Side-chain substitutions in a minibinder against the APBB1IP PH domain

The target was the pleckstrin homology (PH) domain of human amyloid beta A4 precursor protein-binding family B member 1-interacting protein (APBB1IP). Its site comprised an exposed β-strand and the neighboring strands, helices and loops.

Target sequence: VPELEGALYLKEDGKKSWKRRYFLLRASGIYYVPKGKTKTSRDLACFIQFENVNIYYGTQHKMKYKAPTDYCFVLKHPQIQKESQYIKYLCCDDTRTLNQWVMGIRIAKY

Starting binder, 89 residues: SRRSLREILDEMVPLLEAFAKRASPSNARAIREVIELLRSPDGEEAVILVSEDGRSEFERDDGGLIEVIVDLDVSRRLIELVIEARENA

The predicted pose of the binder on its target:
Amino acid sequence: VPELEGALYLKEDGKKSWKRRYFLLRASGIYYVPKGKTKTSRDLACFIQFENVNIYYGTQHKMKYKAPTDYCFVLKHPQIQKESQYIKYLCCDDTRTLNQWVMGIRIAKY
Amino acid sequence: SRRSLREILDEMVPLLEAFAKRASPSNARAIREVIELLRSPDGEEAVILVSEDGRSEFERDDGGLIEVIVDLDVSRRLIELVIEARENA
Repeated sequence: VPELEGALYLKEDGKKSWKRRYFLLRASGIYYVPKGKTKTSRDLACFIQFENVNIYYGTQHKMKYKAPTDYCFVLKHPQIQKESQYIKYLCCDDTRTLNQWVMGIRIAKY
Repeated sequence: SRRSLREILDEMVPLLEAFAKRASPSNARAIREVIELLRSPDGEEAVILVSEDGRSEFERDDGGLIEVIVDLDVSRRLIELVIEARENA
């Protein structure tokens, strides 16, 4: 699994606002460092586990959800069939970063 | 030059129509609902989610998602169209 980490824009649940958050890719999921903690593995908090989660490519998040860039991907369980807090909308600064994260997640899942 | 969003959405329709002919009854019904959405003005504002495993989801006006399941060839072509739509925005 590639050692990928960096800032992504995360859509706030139920809002059309986005916050820049720092994430770390691991084999089991995406993690973050809680306030006052470090990047050591035991201190990481889970943002989302990859079990039963699919990666989707999306359109129109900039217009519909006011995403700050067009380089978005979505993580969701396939059984979720409506907009909800359990659908994670993420957005990158550029195409290269998007490709790195999507490919990294694929490698981690398979 | 780049194609309009309408042109890209219109290209999705024949891919979905062709696949609907061999889909299960429930999947074919969902595909026809998606085709109606894509042909309508609402289609230009719909969020479209396409995965590599054959699942695609299309957002209705009420925020709900219509899920259709296609084969990997159709999925790959839909992903290409979604990427093109994103780059033209």

All structures and all changes in binding were computed, and none was checked by experiment.

Initially, the binder's first strand paired with the target's, Ile48 and Val50 forming backbone hydrogen bonds with target Thr59 and Tyr57. Its second strand supplied salt bridges, and its fourth helix lay over target Tyr57 to Thr59. Each round altered the best design so far, and substitutions were carried forward only where stated.

In the first round, isoleucine 48 to histidine was predicted to be tolerated. This first-strand position kept its backbone pairing with target Thr59, while a further hydrogen bond to that residue gave way to packing. Strand pairing uses main-chain atoms, which may explain the tolerance.

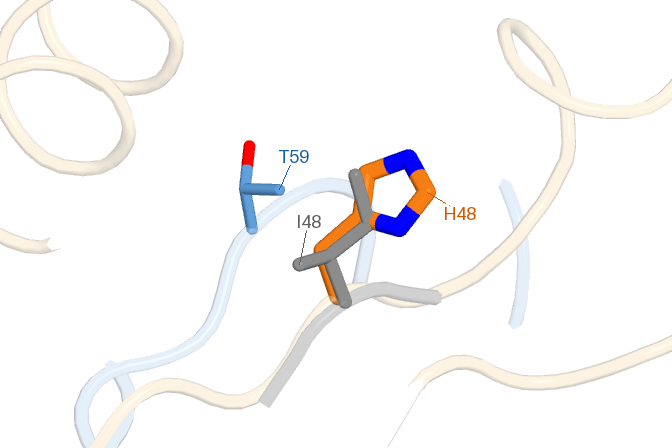
Isoleucine 48 to histidine, with the old side chain in gray, the new one in orange and target Thr59 in blue. Each close-up shows one of several predicted models, with close polar atoms joined by dashes; the text counts only contacts that most of the models share.

Glutamate 45 to valine, in the third helix, was neither favored nor disfavored. Glutamate had only grazed target Gln60 and Lys64. The valine backbone hydrogen-bonded to Gln60, but binder Glu44 lost its equivalent bond, suggesting an even exchange.

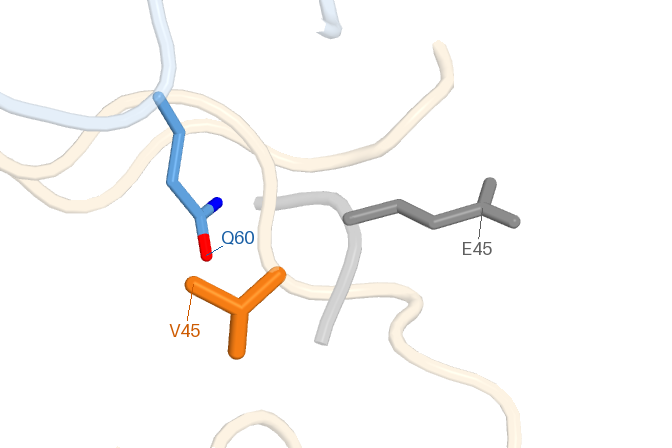
Glutamate 45 to valine, beside target Gln60.

Alanine 18 to glutamate, in the first helix, was neutral in the calculation. Neither residue made a lasting contact with the target. Some packing shifted elsewhere nonetheless, a caution against reading much into small differences between models.

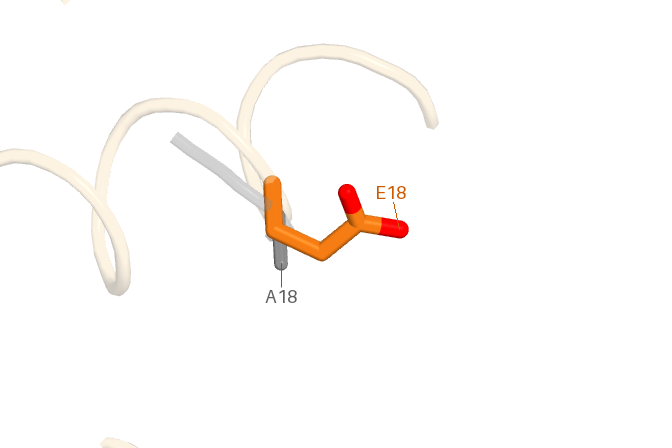
Alanine 18 to glutamate, with no target residue near enough to draw.

Arginine 55 to threonine was predicted to be damaging. From the second strand, arginine had rested against target Pro78, which a short, branched side chain might not reach. The variant could not be placed reliably on the target, so this explanation remained tentative.

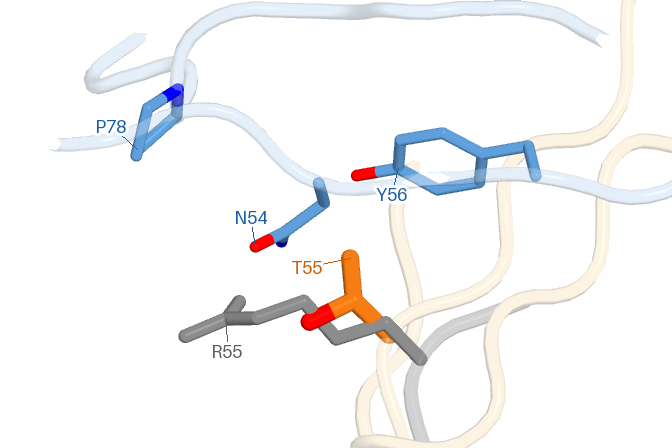
Arginine 55 to threonine, with target Asn54, Tyr56 and Pro78.

Serine 51 to leucine, in the first strand, was disfavored by the calculation. Leucine kept serine's contact with target Tyr56 and also reached Asn54, but binder Glu44 and Ile48 each lost a hydrogen bond, to target Gln60 and Thr59 respectively. The extra bulk may have disturbed the fit of the paired strands.

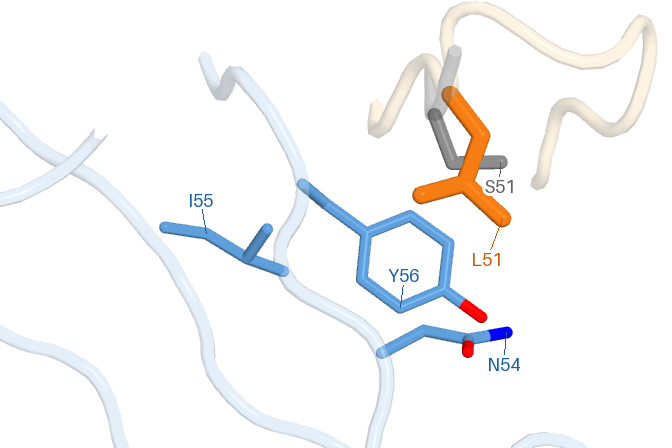
Serine 51 to leucine, alongside target Asn54, Ile55 and Tyr56.

The next round combined leucine 49 to glutamine with isoleucine 79 to methionine, and the pair was predicted to be tolerated. In the first strand, glutamine stayed against target Tyr56 and traded a hydrophobic contact with target Val74 for packing and a hydrogen bond with His61. In the fourth helix, the similarly nonpolar methionine preserved isoleucine's contact with target Tyr57.

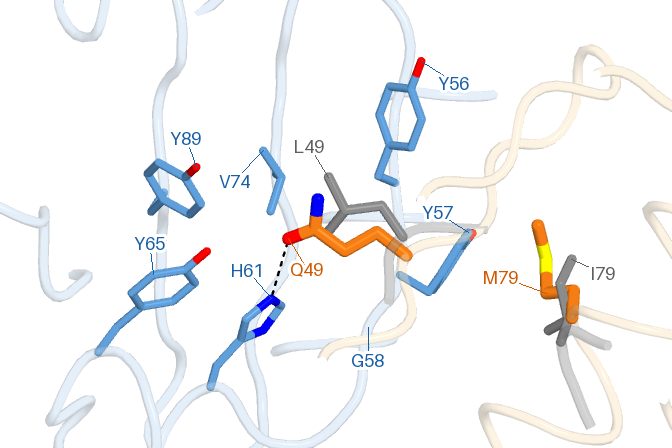
Leucine 49 to glutamine and isoleucine 79 to methionine, among target Tyr56, Tyr57, His61 and Val74.

Leucine 65 to phenylalanine, in the third strand, was favored by the calculation and entered the best design so far. Leucine had brushed target Gln81, whereas the ring also came lightly against target Ile87 and Tyr89. A broader nonpolar surface may suit that patch, although such faint contacts did not fully explain the gain.

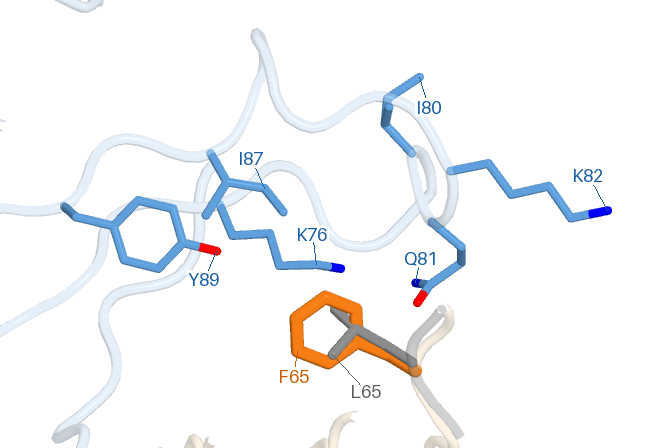
Leucine 65 to phenylalanine, with target Lys76, Gln81, Lys82, Ile87 and Tyr89.

With Phe65 in place, isoleucine 83 to tryptophan left the prediction essentially unchanged. The larger side chain extended this fourth-helix position's reach from target Tyr57 to Thr95 and Leu98. Binder Ile79 and Val82 lost their own contacts with Tyr57, however, perhaps cancelling any benefit.

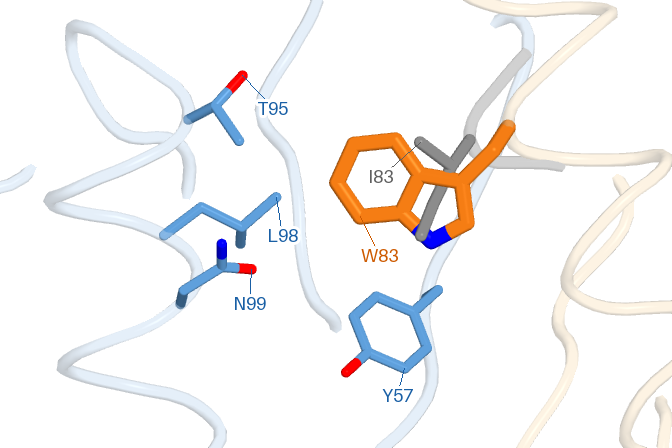
Isoleucine 83 to tryptophan, near target Tyr57, Thr95 and Leu98.

Glutamate 45 to arginine and alanine 46 to threonine were jointly predicted to be tolerated. Arginine reached target Met63, replacing glutamate's marginal contacts, while threonine in the adjoining loop lost alanine's backbone hydrogen bond to target Gln60.

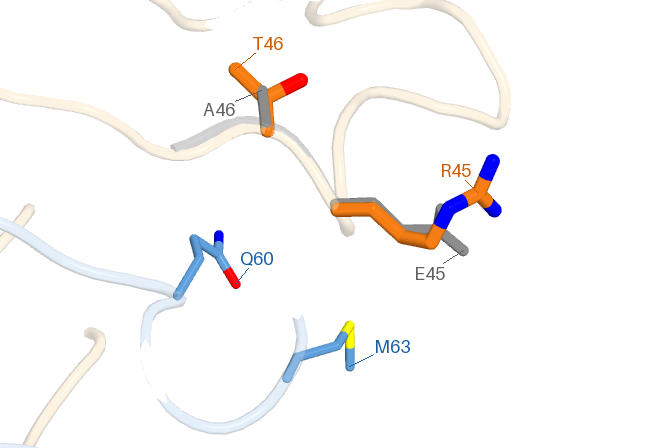
Glutamate 45 to arginine and alanine 46 to threonine, with target Gln60 and Met63.

Valine 47 to tyrosine, in the loop before the first strand, made little computed difference. Tyrosine retained valine's contacts with target His61, Lys64 and Tyr65 and spread onto target Gly58 to Gln60, Val74 and Tyr89. Binder Glu59 meanwhile lost its hydrogen bond to Tyr65. Wider contact was thus no guarantee of stronger predicted binding.

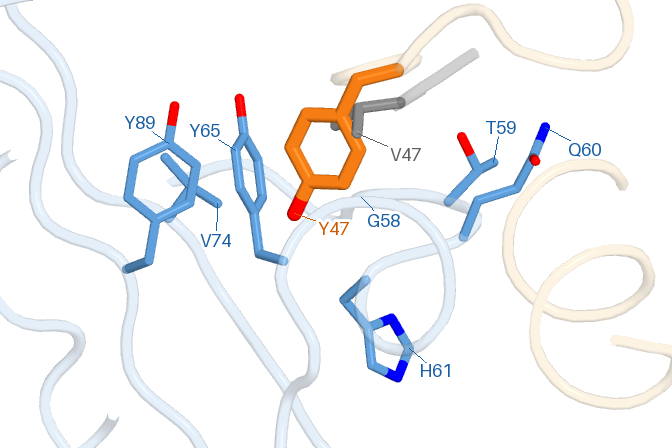
Valine 47 to tyrosine, among target His61, Tyr65, Val74 and Tyr89.

Glutamate 44 to leucine together with valine 82 to phenylalanine was neither favored nor disfavored. Position 44, in the third helix, remained at the fringe of target Gln60. Phenylalanine covered the same target stretch as valine, Tyr57 to Thr59, while its fourth-helix neighbor Ile79 lost contact with Tyr57, so the ring apparently found no new surface.

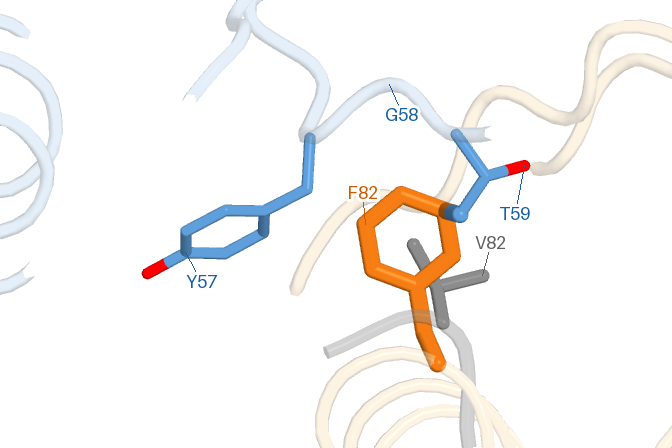
Valine 82 to phenylalanine, with target Tyr57, Gly58 and Thr59.

Alanine 46 to threonine, now made alone, was predicted to be tolerated. The backbone hydrogen bond to target Gln60 again disappeared, and binder Leu5 again settled against that residue. The bond therefore seemed dispensable or readily compensated.

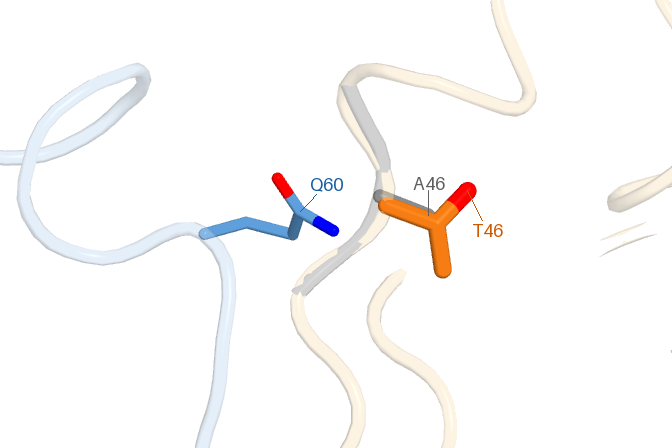
Alanine 46 to threonine, next to target Gln60.

Glutamate 57 to serine, in the second strand, was predicted to be damaging. Glutamate had hydrogen-bonded to target Tyr56 and formed a salt bridge with target Lys76, whereas serine offered only a hydrogen bond to the lysine. Binder Glu67 took up a salt bridge with Lys76 without rescuing the design, implying that reach and charge mattered at position 57 itself.

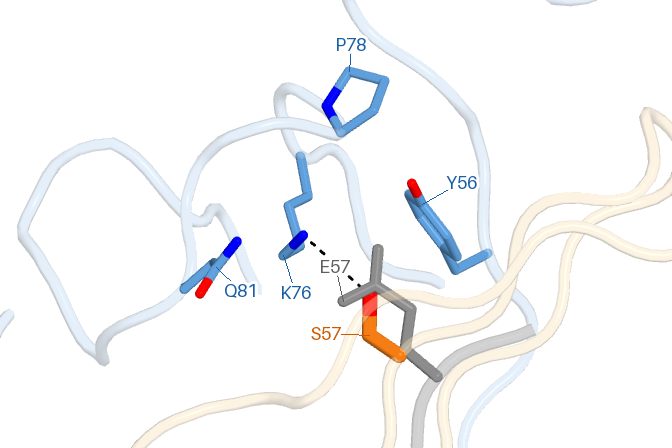
Glutamate 57 to serine, with target Tyr56 and Lys76.

Arginine 86 to glutamine, in the fourth helix, was strongly favored by the calculation and joined Phe65 in the best design so far. Arginine had simply leaned on target Asp70. Glutamine lay against target Asp70 and Tyr71 and hydrogen-bonded to the target backbone at Gly58 and Cys72. Its shorter, neutral side chain can both donate and accept hydrogen bonds, which probably suited these main-chain groups. Binder Ala85 also met target Thr59, and binder Glu87 bonded to target Thr95, suggesting a better-seated helix.

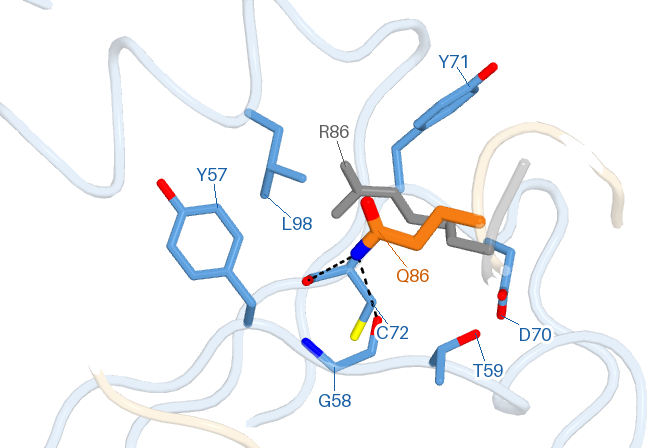
Arginine 86 to glutamine, among target Gly58, Asp70, Tyr71 and Cys72.

Alanine 89 to asparagine, at the binder's C-terminus, was predicted to be neutral. Asparagine kept alanine's packing against target Asp70 and added hydrogen bonds to target Gln60, Lys62 and Asp70. Bonds at a chain end may be worth little, since they restrain a mobile residue and compete with water.

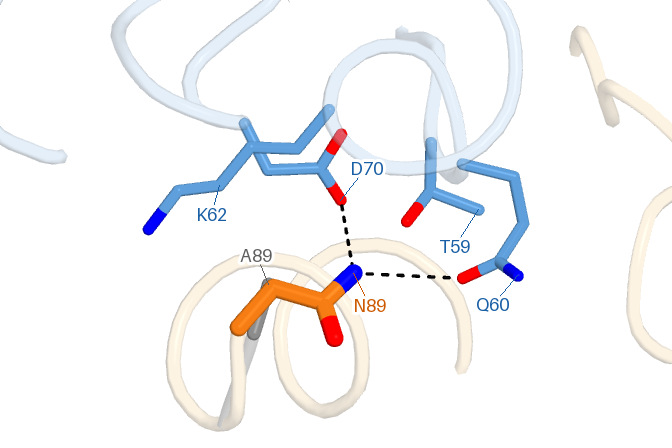
Alanine 89 to asparagine, near target Gln60, Lys62 and Asp70.

Glutamate 59 to glutamine, paired with serine 75 to alanine, was predicted to be slightly advantageous, and both were retained. In the second strand, position 59 gave up its hydrogen bond to target Tyr65 and only skirted target Lys64, Tyr65 and Glu83. Position 75, in the fourth helix, had no persistent target contact before or after. Removing a negative charge near Glu83 may have helped, as may alanine's preference for helices, but neither substitution was examined alone.

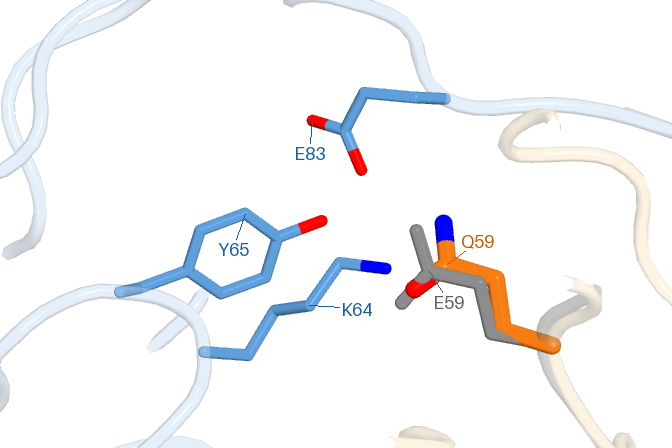
Glutamate 59 to glutamine, with target Lys64, Tyr65 and Glu83.

The best design overall carried Gln59, Phe65, Ala75 and Gln86. The calculation favored it over the start by a large margin and modelled its interface with confidence.

Final binder sequence: SRRSLREILDEMVPLLEAFAKRASPSNARAIREVIELLRSPDGEEAVILVSEDGRSEFQRDDGGFIEVIVDLDVARRLIELVIEAQENA

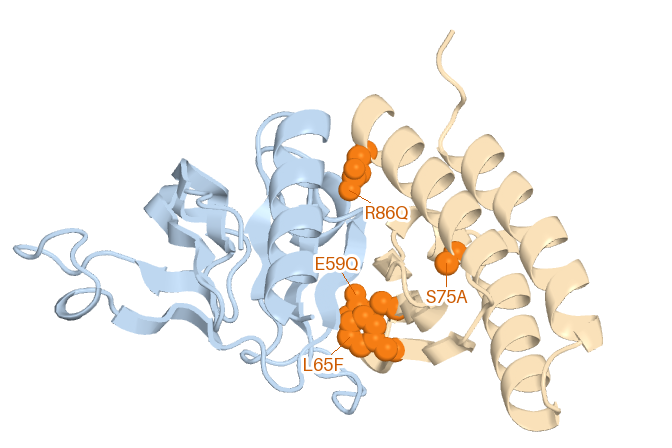
The final complex, with the target in pale blue, the binder in pale orange and the substituted side chains as orange spheres.

Taken together, the predictions favored a binder that paired its backbone at positions 48 and 50 with target Thr59 and Tyr57. Nonpolar residues flanked this pairing: Val47 and Leu49 against target His61, Tyr65, Tyr56 and Val74, and Ile79, Val82 and Ile83 over target Tyr57. Binder Glu52 added a salt bridge to target Arg106. The clearest preference was for glutamine at position 86, bonding to the target backbone. An aromatic ring was also favored at position 65, where the final model showed packing against target Lys76, Gln81, Lys82 and Ile87 and backbone pairing with Gln81.

The predictions further favored keeping a small residue at binder position 51, a long arginine at 55 against target Pro78, and an acidic side chain at 57 reaching target Lys76 and Tyr56. They argued against enlarging the first or shortening the other two, although each inference rested on one substitution. Extra bulk at positions 47, 82 and 83, and extra hydrogen bonds at the C-terminus, brought no predicted advantage.